# Tuning a minibinder along the edge of HypA

The target was the hydrogenase maturation factor HypA from a Limisphaerales bacterium: MHEVSVMEKVIAEVERVAHEHGLVVVTKFTLKIGALSGIIPEALEFAFQGLRMGTALEKAEMKLEVELARGKCTVCEREIEIGEFEYVCPECGGALAIIDGSSDIQLLSVEGMSRESNAYG

The starting design was a 77-residue minibinder: QKVRKLDEPGSYRIEVLRYLAVPVILPIPLPGGGVLPVPFFIPQPPVDDPEEYKRLKQEAYEEAEKEAEEIKKLLNQ

Computed backbone of the complex, before any changes:
């Protein structure tokens, strides 16, 4: 399943970031997902629940931020948020020019805890 | 990358910008007219550098074009 493969990558990268910064437990991580990426957020969440055991993310919160595409109508010049299936201006039916990329999948942040004996204050 | 200390002792937030996948959207003509924008997920290594991301995205487009040609063949016979 596509979302399982993506989540395997996400977990590996979150653990890599955590290791590089001395975090032994991840408490939260945030992904930004473009609406046109083809990723179903609920399927990705399900994949995480199935893959988290035995990782540094076992008790972590996953925060998903879905970013809609943004377009500008070539007729009425309105800026419109573009959903998965909307490629025309809802006001006038004019064509939309895409302003912002919305197909990307990005790891934005990792939160976690260092070892307690080495806590820095 | 930026590291921020959180309120809980020993707790930190690491702010990153890391591209994990390069989805490619290609227009696929439908039988009878119209065009469907189809996403293709091309597996790629994680990348922090925008210029490397740009190169990887171009390579992904080329691979997705090959996959799209197979879909077009199926739709037209």
């Amino acid at each position: 399943m596509h979302e399982v493969s993506v989540m395997e990558k996400v977990i590996a990268e979150v653990e890599r970031v955590a290791h590089e910064h001395g975090l032994v437990v991840v408490t939260k991580f945030t992904l930004k997902i473009g609406a046109l990426s083809g990723i179903i957020p609920e399927a990705l969440e399900f994949a995480f629940q199935g893959l988290r055991m035995g990782t540094a993310l076992e008790k972590a919160e996953m925060k998903l931020e879905v970013e809609l595409a943004r377009g500008k109508c070539t007729v009425c010049e309105r800026e419109i948020e573009i959903g998965e299936f909307e490629y025309v201006c809802p006001e006038c039916g004019g064509a939309l020019a895409i302003i912002d990329g919305s197909s990307d999948i990005q790891l934005l942040s990792v939160e976690g805890m260092s070892r307690e004996s080495n806590a820095y204050g | 990358q930026k590291v921020r200390k959180l309120d809980e002792p020993g707790s930190y937030r690491i702010e990153v910008l890391r591209y994990l996948a390069v989805p490619v959207i290609l227009p696929i003509p439908l039988p009878g007219g119209g065009v469907l924008p189809v996403p293709f997920f091309i597996p790629q290594p994680p990348v922090d550098d925008p210029e490397e991301y740009k190169r990887l995205k171009q390579e992904a487009y080329e691979e997705a074009e090959k996959e799209a040609e197979e879909i077009k063949k199926l739709l037209n016979q």

The site combined the target's first helix, including V10, E13 and V17, with its strand from I105 to S114. Binder residues 10 to 20 ran alongside that strand, joined to it by backbone hydrogen bonds. Every structure and binding outcome here was computed, not measured.

Each step mutated the baseline, meaning the best design so far.

## Between helix and strand

Step 1 was V16F+P46A. Binder V16 touched target V17, L107 and L108, and P46 touched target E13. Our model estimated that the pair boosted binding, and it became the baseline. F16 also reached target S109, while A46 stayed against E13. The ring may have filled this greasy patch better, though either mutation could have been responsible.

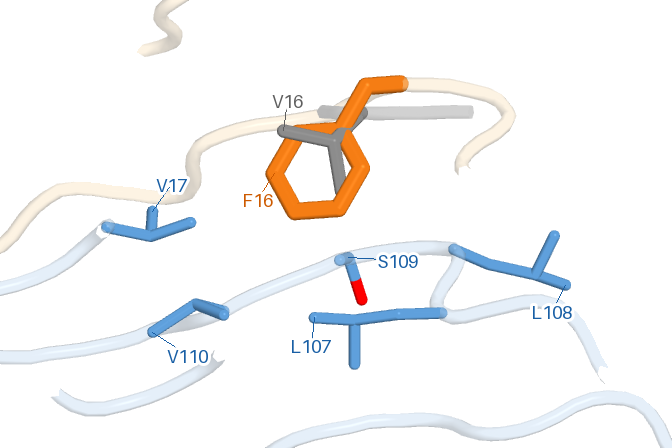
V16F near target V17, L107, L108 and S109, with the old side chain gray, the new one orange and target residues blue. Here and below, any dashes link polar atoms that lie close in one sampled model; some don't hold up in repeat predictions, and the text doesn't count them.

Step 2 tried R13L+F16V+R18L+L20N. Binder R13 and R18 formed salt bridges with target E111 and E13 respectively, F16 filled its patch, and L20 touched target V10 and E13. With these mutations, the predicted grip was far worse, and the binder could not be placed reliably. Losing salt bridges and nonpolar contact together was a plausible cause.

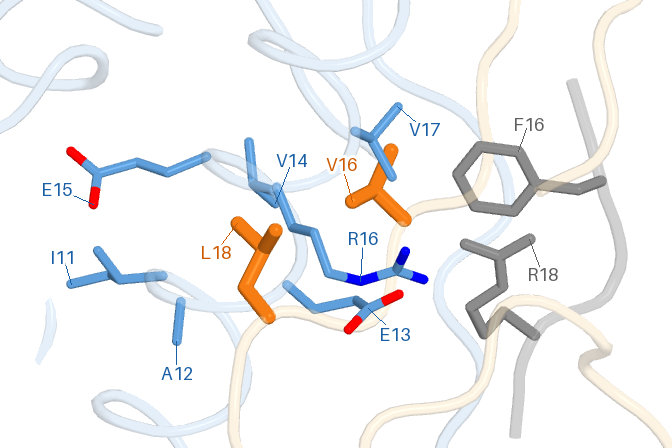
R18L and F16V, overlaid on the earlier pose, near target E13, R16 and V17.

Step 3 made R18K alone. Besides bridging to target E13, the arginine lay near the like-charged target R16. The lysine form was predicted to perform worse than the baseline. It kept the salt bridge and the backbone bond to target L107, so the contacts did not explain the drop. Perhaps arginine's broad, flat tip fitted better.

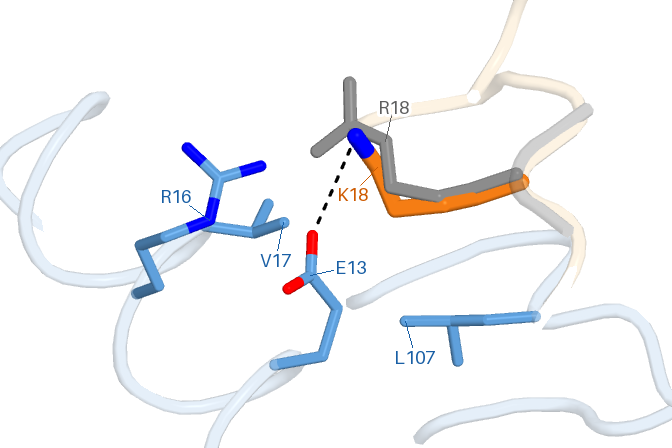
R18K beside target E13, R16, V17 and L107.

Step 4 was Q1I+L20F. Binder Q1 hydrogen-bonded to target H21, and L20's backbone bonded to target I105. With both applied, modelled binding fell steeply, leaving no trustworthy pose. Isoleucine could not supply glutamine's side-chain hydrogen bond, and phenylalanine may have crowded the helix.

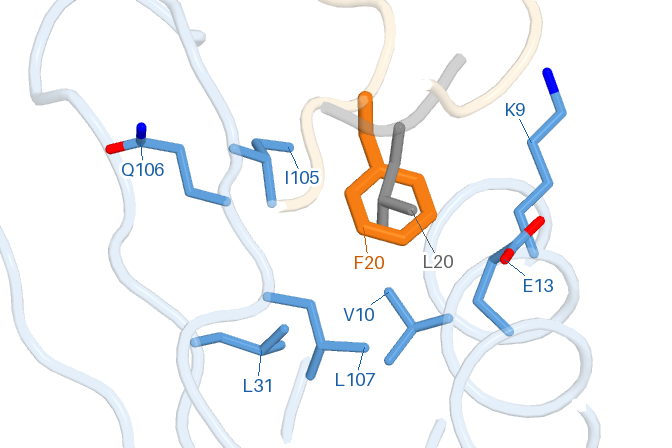
L20F among target V10, E13, I105 and L107.

Step 5 combined L20M+F41S+A46N+K57S. Binder L20 and A46 flanked target E13, F41 touched target H2 and S5, and K57 formed a salt bridge with target D104. The computed outcome was a greatly destabilized complex with no dependable arrangement. The serines gave up a ring and a charge, so methionine could not be singled out.

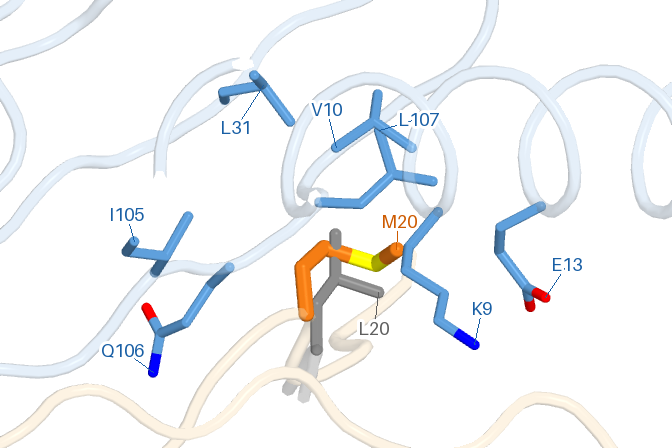
L20M near target V10, E13, L31 and I105.

## The strand's face and the neighboring loops

Step 6 was L17V, at a binder leucine that only grazed target Q106, L107 and L108. The variant was expected to surpass the baseline in binding, and replaced it. The valine settled against target Q106 and binder K57 gained a hydrogen bond to target S103, although F16 lost side-chain contact with target L108. Valine favors extended backbones, which may have suited this strand-like stretch.

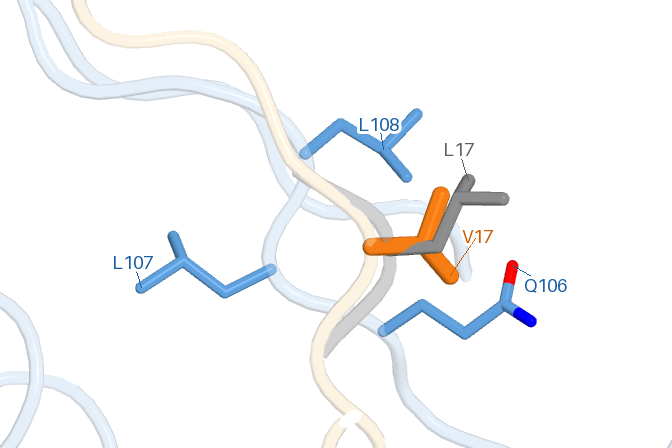
L17V beside target Q106, L107 and L108.

Step 7 tried Y12N+R13N+R18Y+L20R. Binder Y12 rested on target L23 and S114, both arginines held their salt bridges, and L20 touched target V10. Our model estimated sharply diminished binding and found no convincing placement. Removing the bridges while putting a charge beside V10 probably contributed.

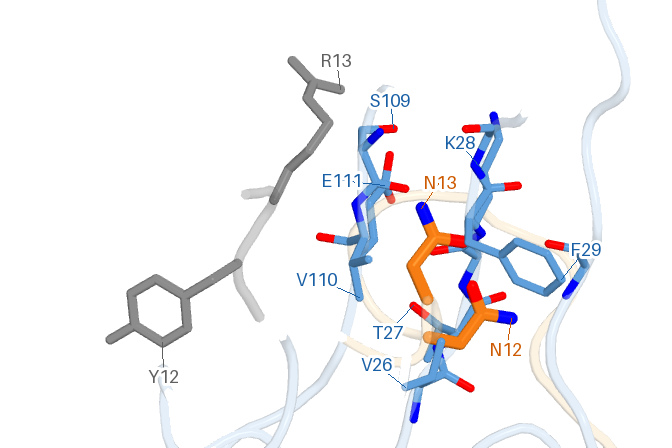
Y12N and R13N, overlaid on the earlier pose, near target T27, S109, V110 and E111.

Step 8 made A46H, where the alanine touched target E13. With this single mutation, the binder was predicted to grip far worse, and its position became uncertain. Proline and alanine had both been accommodated, suggesting too little room for a histidine ring.

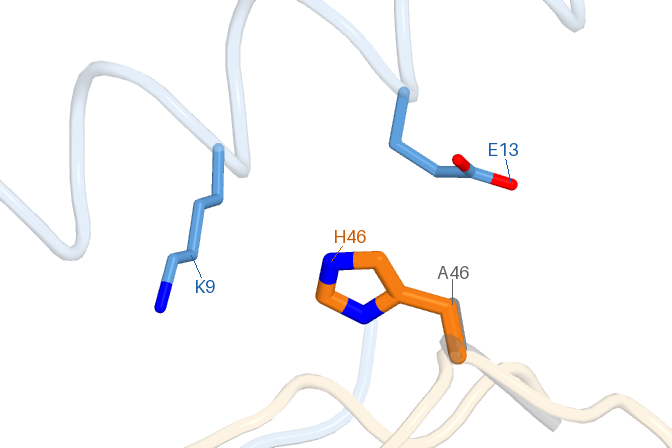
A46H next to target K9 and E13.

Step 9 was S11Q+A21P+Q44H+Q58K. Binder S11 brushed target G112 and M113, A21 brushed target K9, and neither glutamine had a steady target contact. This form performed far better than the baseline in the prediction and was carried forward. Q11 lay against target M113, P21 met target K9, and H44 made a backbone-mediated hydrogen bond to K9; K58 made no lasting contact. Binder V22 and P23 also gained target D104 and I39, respectively. Firmer edges, perhaps with a proline-stiffened loop, could explain the gain, but no mutation was isolated.

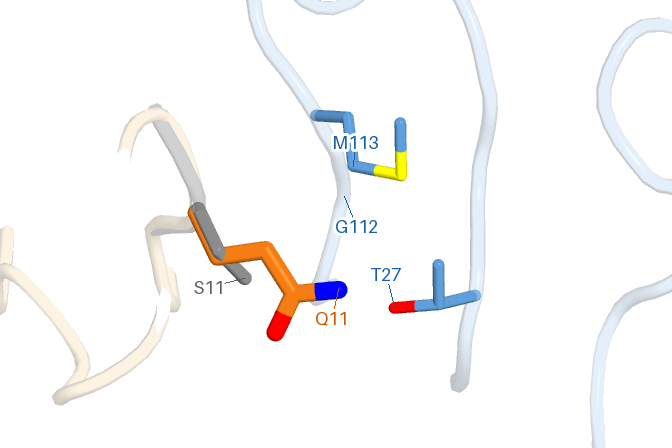
S11Q near target T27, G112 and M113.

Step 10 applied H44W to the histidine bonded to target K9. Predicted binding went down. Tryptophan made no steady target contact, and binder V22, P23 and F41 lost contacts while others appeared. The larger ring may have nudged the loops out of position.

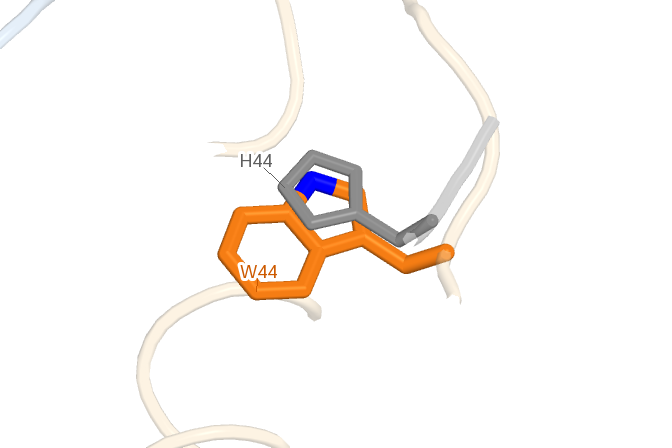
H44W, with no target residue close enough to be drawn.

## Along the paired backbone

Step 11 was I14A+L20N. Binder I14 touched target V17 and H21, and L20 touched target V10 and E13. The modelled complex was severely destabilized, with no well-defined pose. Both mutations removed nonpolar surface facing the helix, a likely cost.

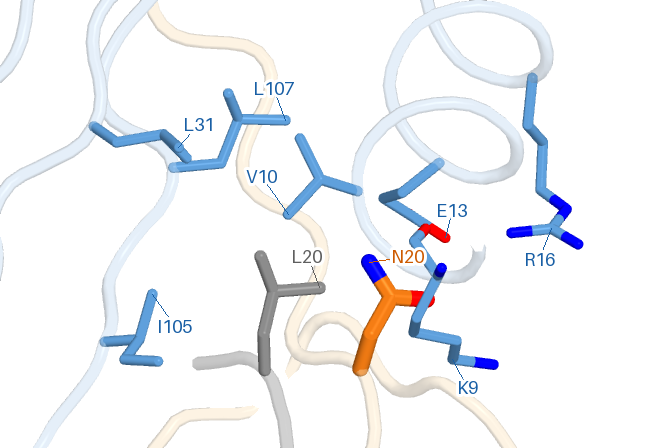
L20N, overlaid on the earlier pose, near target V10, E13 and I105.

Step 12 tried E15I+V17Q. Binder E15 skimmed target L108 and S109, and V17 sat against target Q106. The variant was expected to fall short of the baseline in binding. I15 was just as loosely engaged, and Q17 only grazed the strand, as leucine had. That fitted a preference for compact valine at 17, though E15I may have contributed.

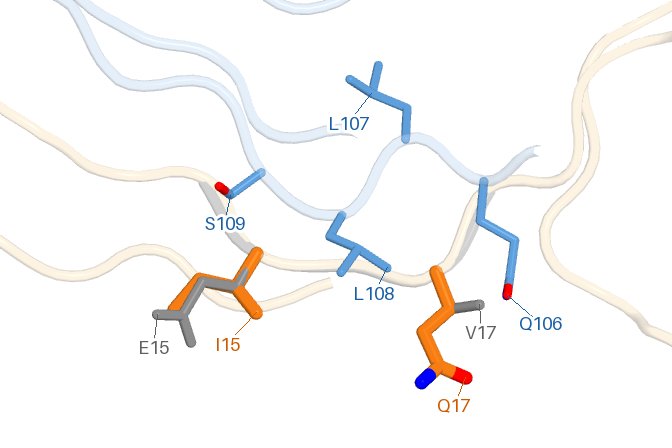
V17Q and E15I along target Q106, L107, L108 and S109.

Step 13 combined Q1L+R13E+F16L+L20Y. Binder Q1 bonded to target H21, R13 paired with target E111, and F16 and L20 touched target V17 and V10, respectively. Our model estimated a large loss of binding and could not settle on a placement. A glutamate facing E111 probably brought repulsion, among several possible causes.

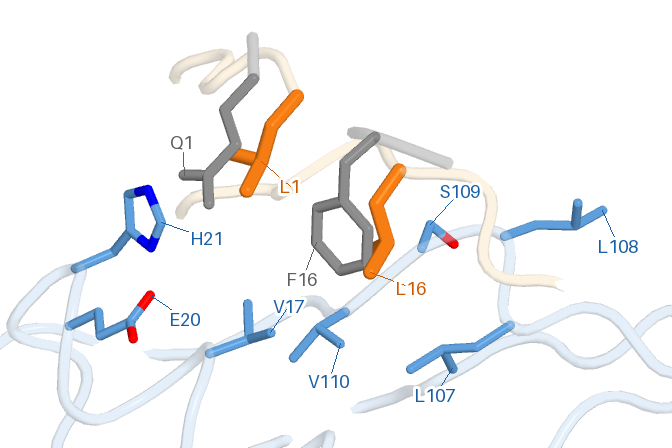
F16L and Q1L near target V17, H21, L107 and L108.

Step 14 was L20K+F41K. Binder L20 touched target V10 and E13, while F41 now rested on target S5 and V6. With the lysines, the computed grip was far worse, and no reliable pose emerged. Charges were probably poor partners for those valines.

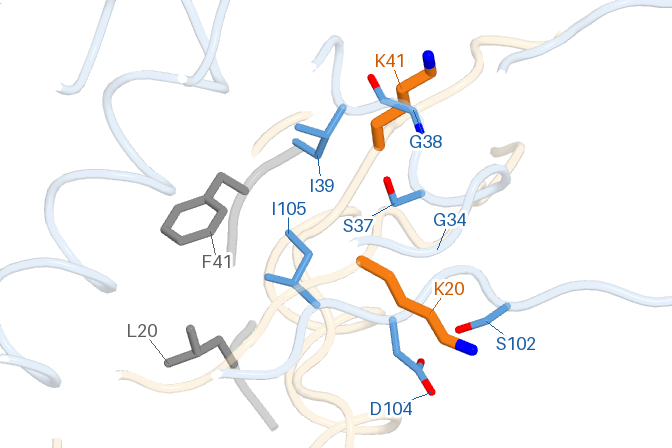
L20K and F41K, overlaid on the earlier pose, near target S37, I39, D104 and I105.

Step 15 tried I14V+E15G+F16Y+V17M. Binder I14 and F16 shared target V17, E15 skimmed the strand, and binder V17 touched target Q106. This form was predicted to perform far worse than the baseline, without a credible pose. Glycine may have loosened the pairing, but the other mutations were suspects too.

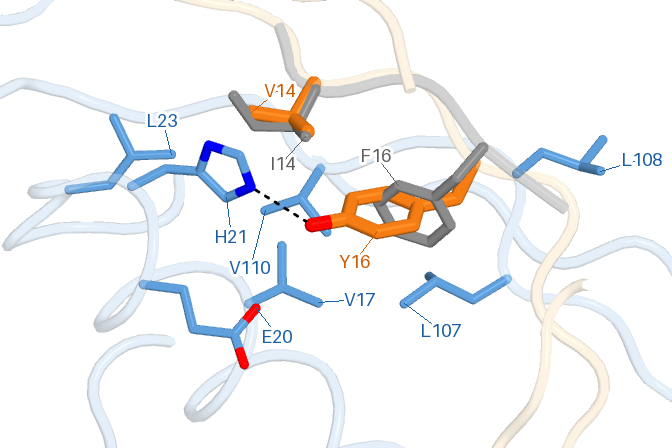
F16Y and I14V near target V17, H21, L23 and V110.

Step 16 made F16Y alone, at the ring touching target V17, L107, L108 and S109. With the added hydroxyl, predicted binding dropped steeply. Tyrosine kept the backbone bond to L108 but lost side-chain contact with L108 and S109, and binder H44 lost its bond to target K9. A polar tip probably suited this patch poorly, whereas valine and phenylalanine had both been accommodated.

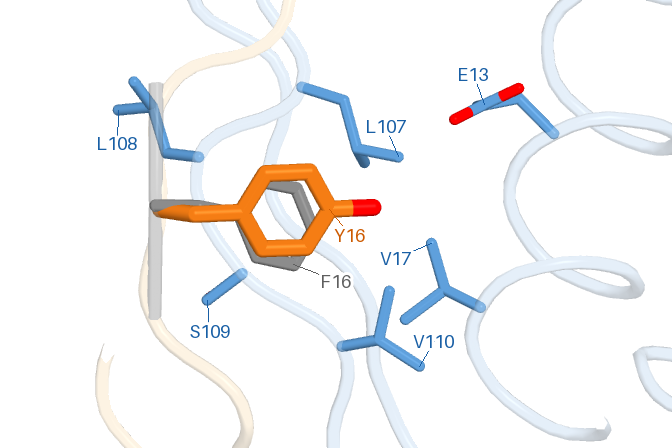
F16Y among target E13, V17, L107, L108 and S109.

## The whole interface

The best design came from step 9 and carried S11Q+V16F+L17V+A21P+Q44H+P46A+Q58K. It was predicted to bind far better than the start, with a confidently modelled interface.

Its sequence was: QKVRKLDEPGQYRIEFVRYLPVPVILPIPLPGGGVLPVPFFIPHPAVDDPEEYKRLKKEAYEEAEKEAEEIKKLLNQ

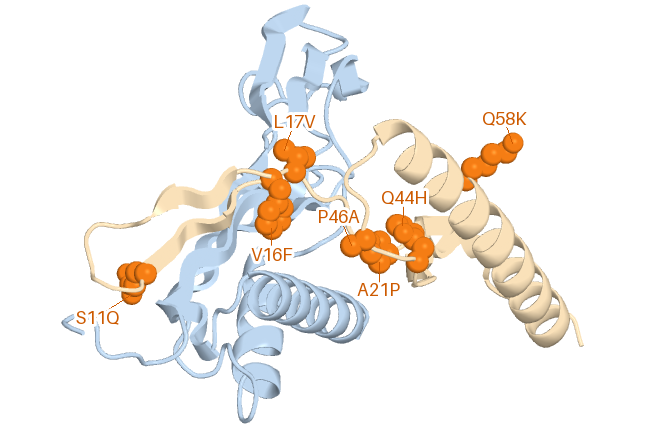
The final complex, with the target pale blue, the binder pale orange and side chains that differ from the start as orange spheres.

The predictions favored a binder whose backbone paired with the target strand through Y12, I14, F16, R18 and L20, with nonpolar side chains at 14, 16 and 20 facing the helix. Single mutations gave the clearest preferences: phenylalanine over tyrosine at 16, valine over leucine at 17, arginine over lysine at 18, histidine over tryptophan at 44, and alanine over histidine at 46.

Combined mutations gave weaker support for Q11 and P21 at the edges, F41 against the helix, and positive R13 and K57 opposite target E111 and D104. Every variant that replaced L20 fared far worse in the model, though always with other mutations present. Overall, the predictions favored keeping the salt bridges, and avoiding polar groups in the greasy patches and extra bulk at 44 and 46.